A site that mixes aromatic rings, exposed backbone and charged side chains poses a difficult chemical problem: a binder must cover the nonpolar surfaces without leaving nearby polar groups short of partners. Here that site, built largely from loops, belongs to a Thalassospira solute-binding protein family 3/N-terminal domain-containing protein, and the binder is a nanobody. Nothing has been tested at the bench, so all structures and effects on binding are computed predictions.

Target sequence: MAKVRPVPTPPVITATRRGPNAEKCTKLRASGAGGWEPVTYLDDRKVARGVGVDILQEFAGKNQLEAEIDLSIPWNRGILMLANGEIDVMAGAYFTLERDAKFLYSRPFASDDVMVFQNASHTFDVNEVRDLIHRRGARPQGGSYGDFLDHYATDYLDIIFSPTGNRILDLLINQRVDYVMLGRYDGLANIANDRIADQIHMVETPLVKNPVMFMFSRKSPCLELVPQLNHFIAELEKTGRLMEMTEIHLPTVP

Starting nanobody: QLQLVESGGGLVQAGGSLRLSCTASGFAEVMGWFRQGPGKEREFVASIWSDGISTNYADSVKGRFTISRDNAKNTLYLQMNSLKSEDTAVYYCAARTFEGFLGLTKDSRVDYWGKGTRVTVSS

Numbering runs sequentially along each chain and follows no antibody scheme. Each mutant of the nanobody is compared with the parent sequence, the best design at that point.

## F101L

F101L is predicted to be strongly advantageous. The starting nanobody has no reliable placement on the target, whereas the mutant docks with L101 against target D112, V114 and Y145. Leucine may fit this spot better than a bulky ring, and it enters the parent sequence.

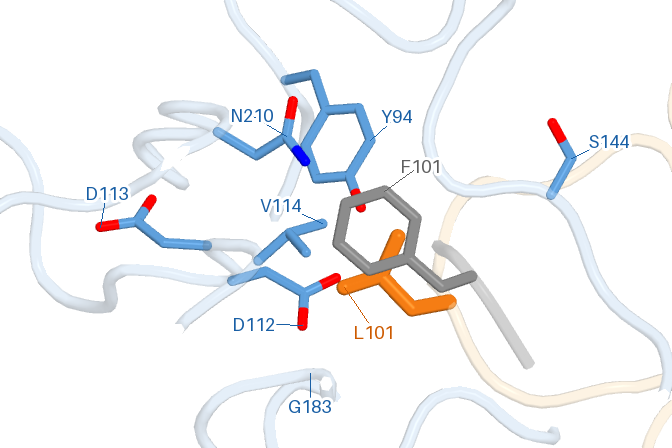
F101L near target D112, V114 and S144, with the old side chain gray, the new one orange and target residues blue. Only one of the repeated predictions is pictured each time, with dashes for its possible hydrogen bonds; the description keeps to bonds found in a majority of the models.

## G100L/L101V

The prediction for G100L/L101V is severely damaging. In the parent sequence, G100 grazes target W36, Y94 and D112, while L101 rests on V114 and Y145; the mutant cannot be placed reliably. Leucine could crowd position 100, or valine could fall short at 101, but the effects are not separated.

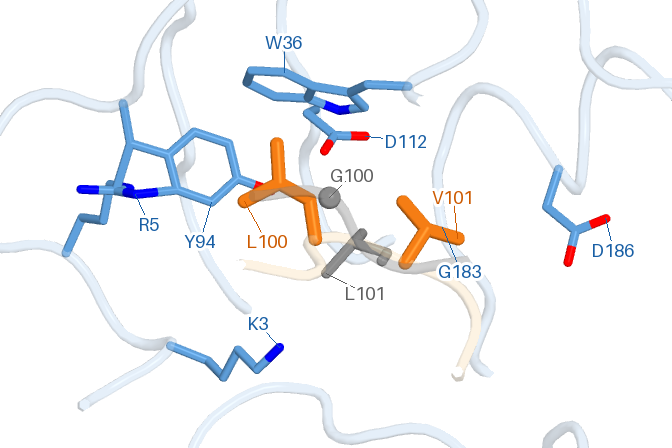
G100L/L101V laid onto the parent pose, with target W36, Y94 and D112.

## F98H/L101D

F98H/L101D is also predicted to be highly damaging. Binder F98 normally lies against target A33, G35, W36 and W75, and no dependable binding mode survives the changes. Histidine offers a smaller, more polar ring, and aspartate would bring negative charge beside target D112. Either could be responsible.

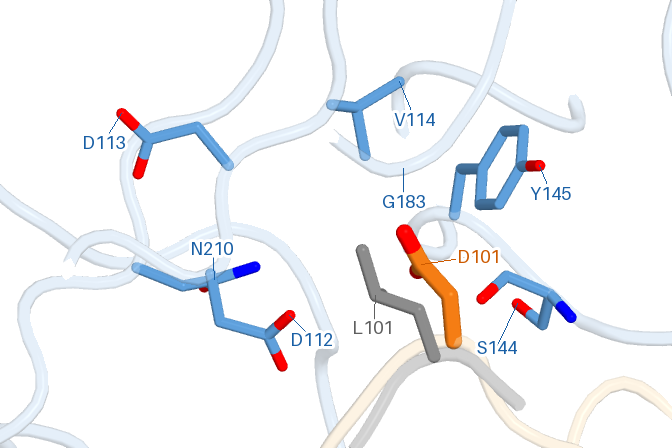
L101D laid onto the parent pose, among target D112, V114 and Y145.

## T97Y

On its own, T97Y is predicted to be severely damaging. The threonine sits against target N76, whereas the tyrosine mutant finds no convincing position. A large ring probably needs more room than this contact allows.

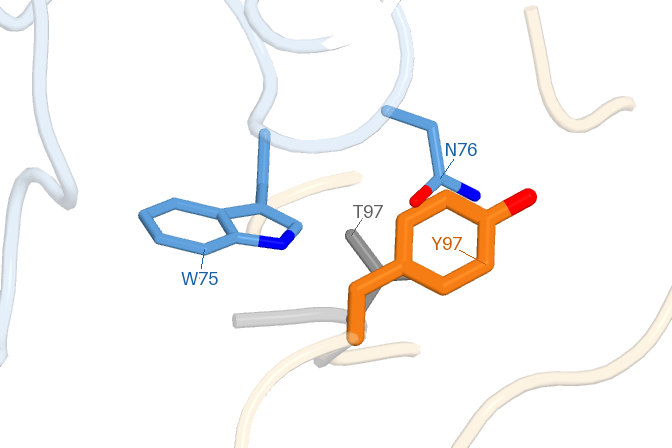
T97Y overlaid on the parent pose, beside target W75 and N76.

## N56W/G100I

A strongly damaging effect is predicted for N56W/G100I. Both original residues make only glancing contact, N56 with target Q141 and G142, and G100 with W36, Y94 and D112. Enlarging both leaves the docking uncertain, suggesting that light contact need not mean spare room.

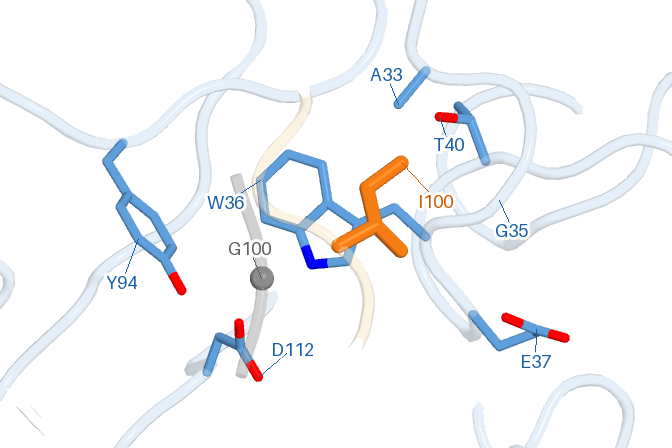
G100I overlaid on the parent pose, with target W36, Y94 and D112.

## K106N

K106N is predicted to be damaging. Lysine hydrogen-bonds to target T252, but asparagine, perhaps too short, keeps no stable contact. Binder L102 also leaves target P251, binder R109 loses its salt bridge to target E37, and binder D51 approaches the similarly charged target D147.

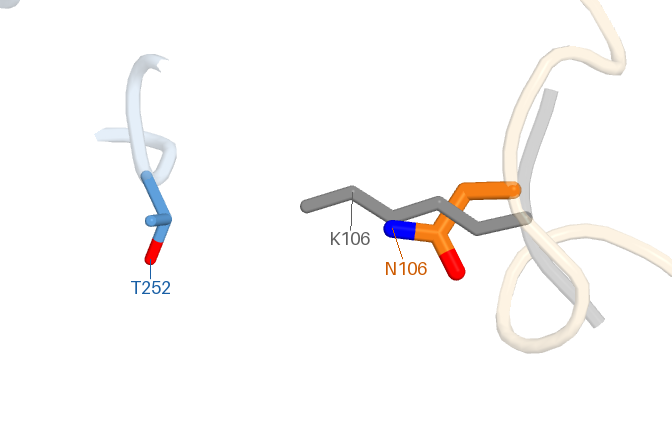
K106N beside target T252.

## F98R/D111S

Together, F98R/D111S are predicted to be highly damaging, and no credible complex remains. The changes remove the ring that meets target W36 and W75, along with an aspartate that touches target P74 and hydrogen-bonds to the W75 backbone. Arginine may be a poor substitute for that ring, although the cost cannot be assigned to it alone.

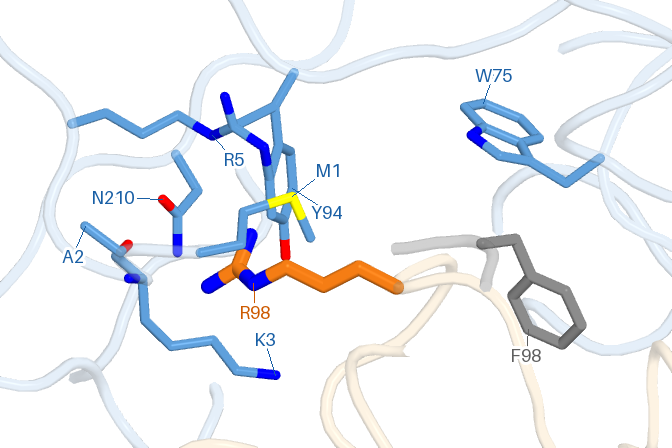
F98R superimposed on the parent pose, with target W75, Y94 and N210.

## R109T

For R109T, the predicted effect is damaging. Arginine lies against target G35 and forms a salt bridge with E37; threonine only brushes G34 and G35. The nanobody shifts, and its K106 pairs with target E37 instead, but its W49 and S54 lose contacts with target S144 and G143. The arginine may therefore help set the orientation.

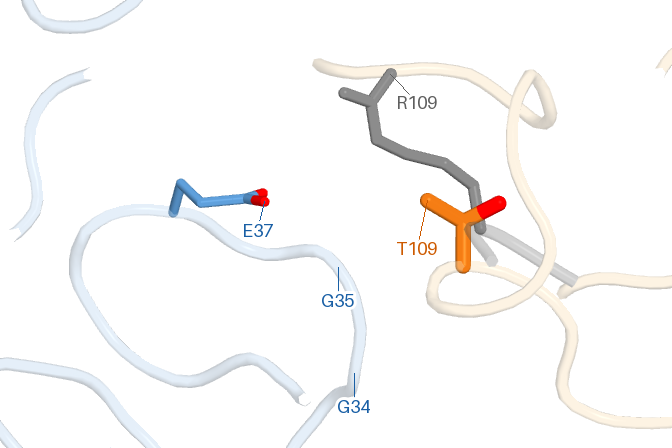
R109T with target G34, G35 and E37.

## E29N/F98Y

E29N/F98Y is predicted to be advantageous, and both changes join the parent sequence. Y98 retains the packing against target A33, G35, W36 and W75 and adds a hydrogen bond to the G35 backbone. Binder N56 and Y112 gain hydrogen bonds to target T164 and the N76 backbone, respectively, although binder K106 releases target T252. Position 29 has no lasting contact before or after, so tyrosine is the likelier contributor, though it is not tested alone.

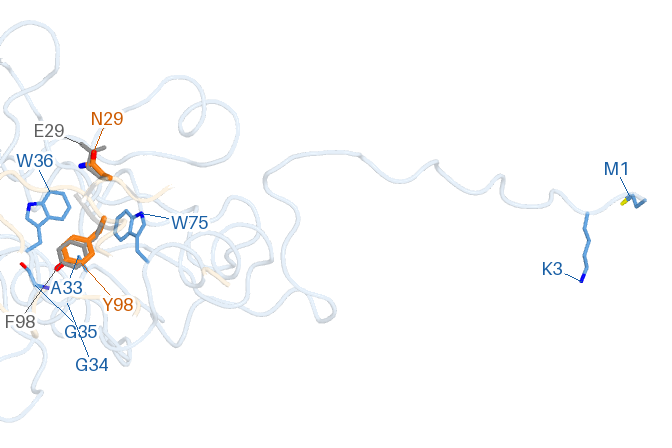
E29N/F98Y with target A33, G35, W36 and W75.

## E99I

The single change E99I is predicted to be severely damaging. Glutamate lies against target W36, W75 and Y94, hydrogen-bonds to the Y94 backbone and forms a salt bridge with target R99. Isoleucine can supply neither polar interaction, which plausibly explains why the mutant has no reliable placement.

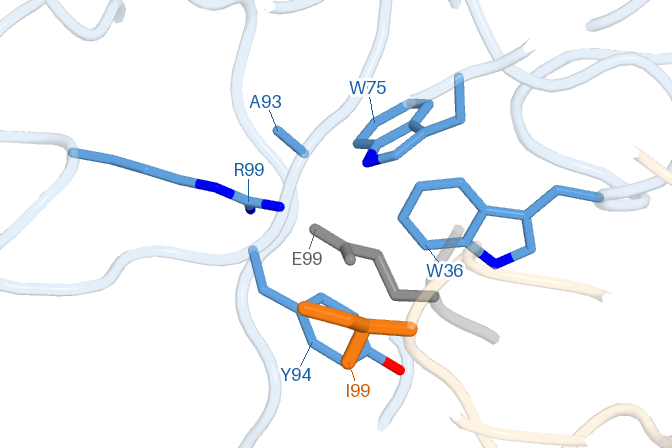
E99I laid onto the parent pose, among target W36, W75, Y94 and R99.

## G100S/L101F

G100S/L101F is predicted to be strongly damaging. Serine presses on target W36, and phenylalanine adds target D113 and N210 to the contacts made by leucine. However, binder E99 loses its contact with W36 and its bond to the target Y94 backbone, while binder D111 leaves target P74. The added bulk appears to displace more valuable interactions.

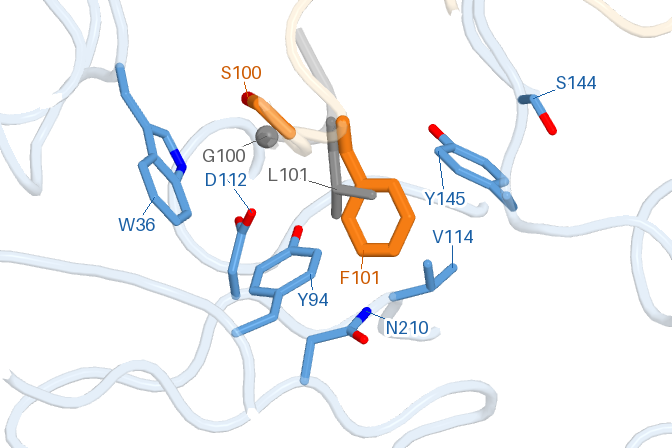
G100S/L101F with target W36, Y94, V114 and Y145.

## D51N

An advantageous effect is predicted for D51N, which is carried into the parent sequence. Binder D51 sits near target D150, placing two negative charges together. Asparagine keeps nearly the same shape and hydrogen-bonds to D150, probably turning repulsion into attraction. The bond from binder K106 to target T252 also returns.

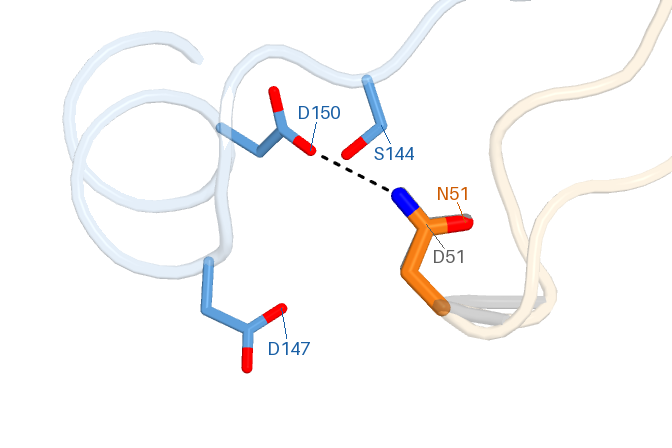
D51N beside target S144, D147 and D150.

## R96Q/G100S

R96Q/G100S is predicted to be highly damaging. Neither residue at position 96 makes a persistent target contact. Serine again presses on target W36, while binder Y98 loses its packing on that ring and binder E99 loses both W36 and W75. This recurrence suggests crowding at position 100, though an indirect effect of R96Q remains possible.

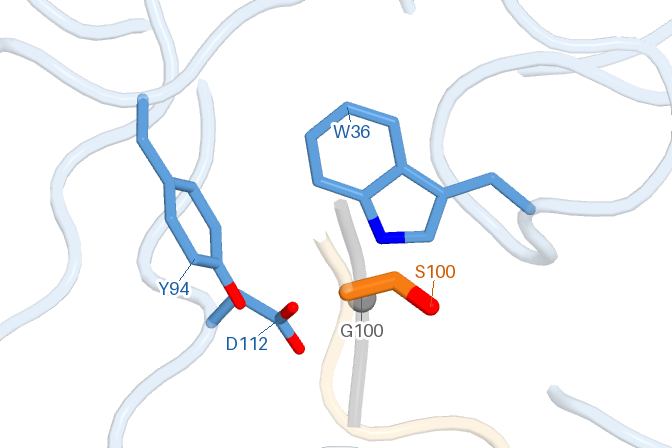
G100S with target W36, Y94 and D112.

## S50R/V110A

The prediction for S50R/V110A is strongly damaging. Neither position holds a steady contact with the target before or after, so direct contacts do not explain the result. Binder T55, N56 and K106 lose hydrogen bonds to target G142, T164 and T252, respectively, perhaps through altered loop shapes.

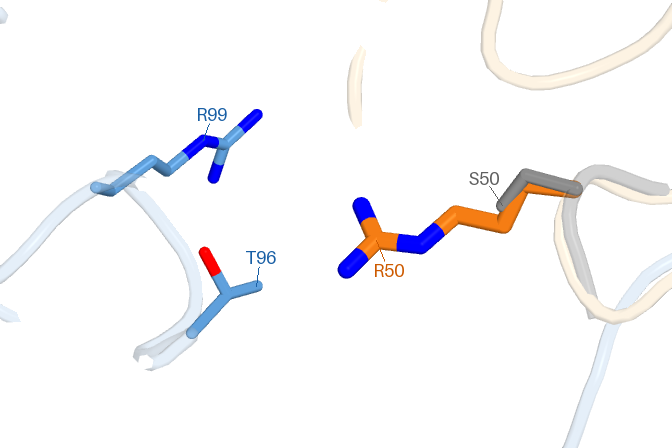
S50R with target T96 and R99, the parent nanobody laid onto the mutant's pose.

## Y112L

Y112L is predicted to be tolerated, leaving the design about level, and the parent sequence is retained. Tyrosine rests on target P74 and N76 and hydrogen-bonds to the N76 and R77 backbone; leucine sustains none of this. Binder T97 and R109 also lose packing contacts. Why these losses cost so little is not evident from the contacts.

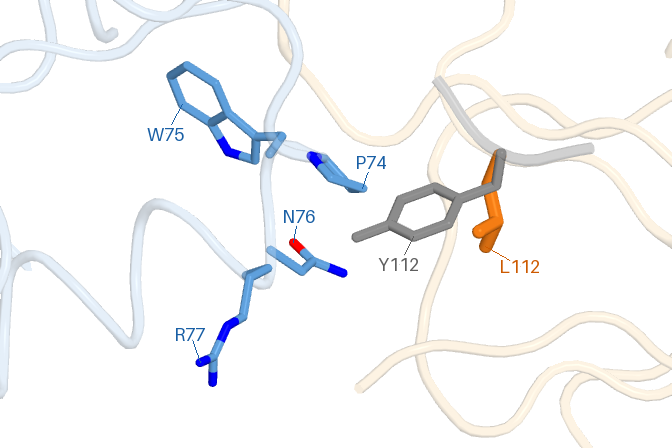
Y112L beside target P74, W75, N76 and R77.

## What the site favors

The best design carries E29N/D51N/F98Y/F101L and is predicted to be far better than the start, with a confidently modelled interface.

Its sequence is: QLQLVESGGGLVQAGGSLRLSCTASGFANVMGWFRQGPGKEREFVASIWSNGISTNYADSVKGRFTISRDNAKNTLYLQMNSLKSEDTAVYYCAARTYEGLLGLTKDSRVDYWGKGTRVTVSS

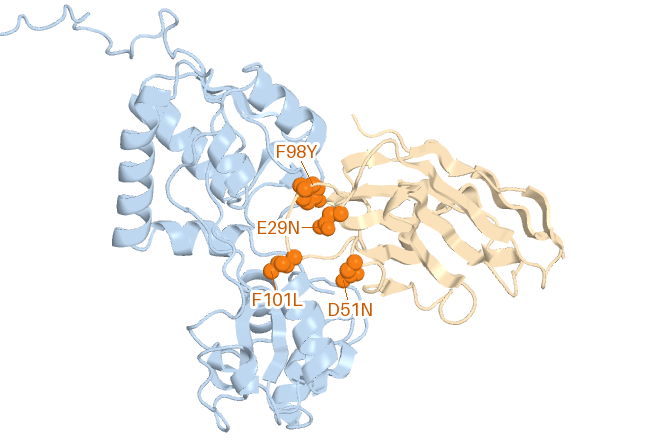
The whole final complex, with the target pale blue, the nanobody pale orange and side chains that differ from the start as orange spheres.

The predictions favor a closely fitted loop at binder positions 97 to 101. It has a compact threonine at 97, an aromatic ring at 98 against target W36 and W75, and glutamate at 99 to engage target R99 and the Y94 backbone. Leucine is preferred at 101, against target V114 and Y145. Glycine appears best at 100, although every replacement there comes with a second change.

Around this core, the predictions favor neutral asparagine at binder position 51 beside target D150, and long basic side chains at 106 and 109 to reach target T252 and E37, while position 112 accepts leucine as well as tyrosine. They argue against extra bulk at 97, 100 or 101, acids facing the target's aspartates, and trading the glutamate's polar bonds for hydrophobic surface.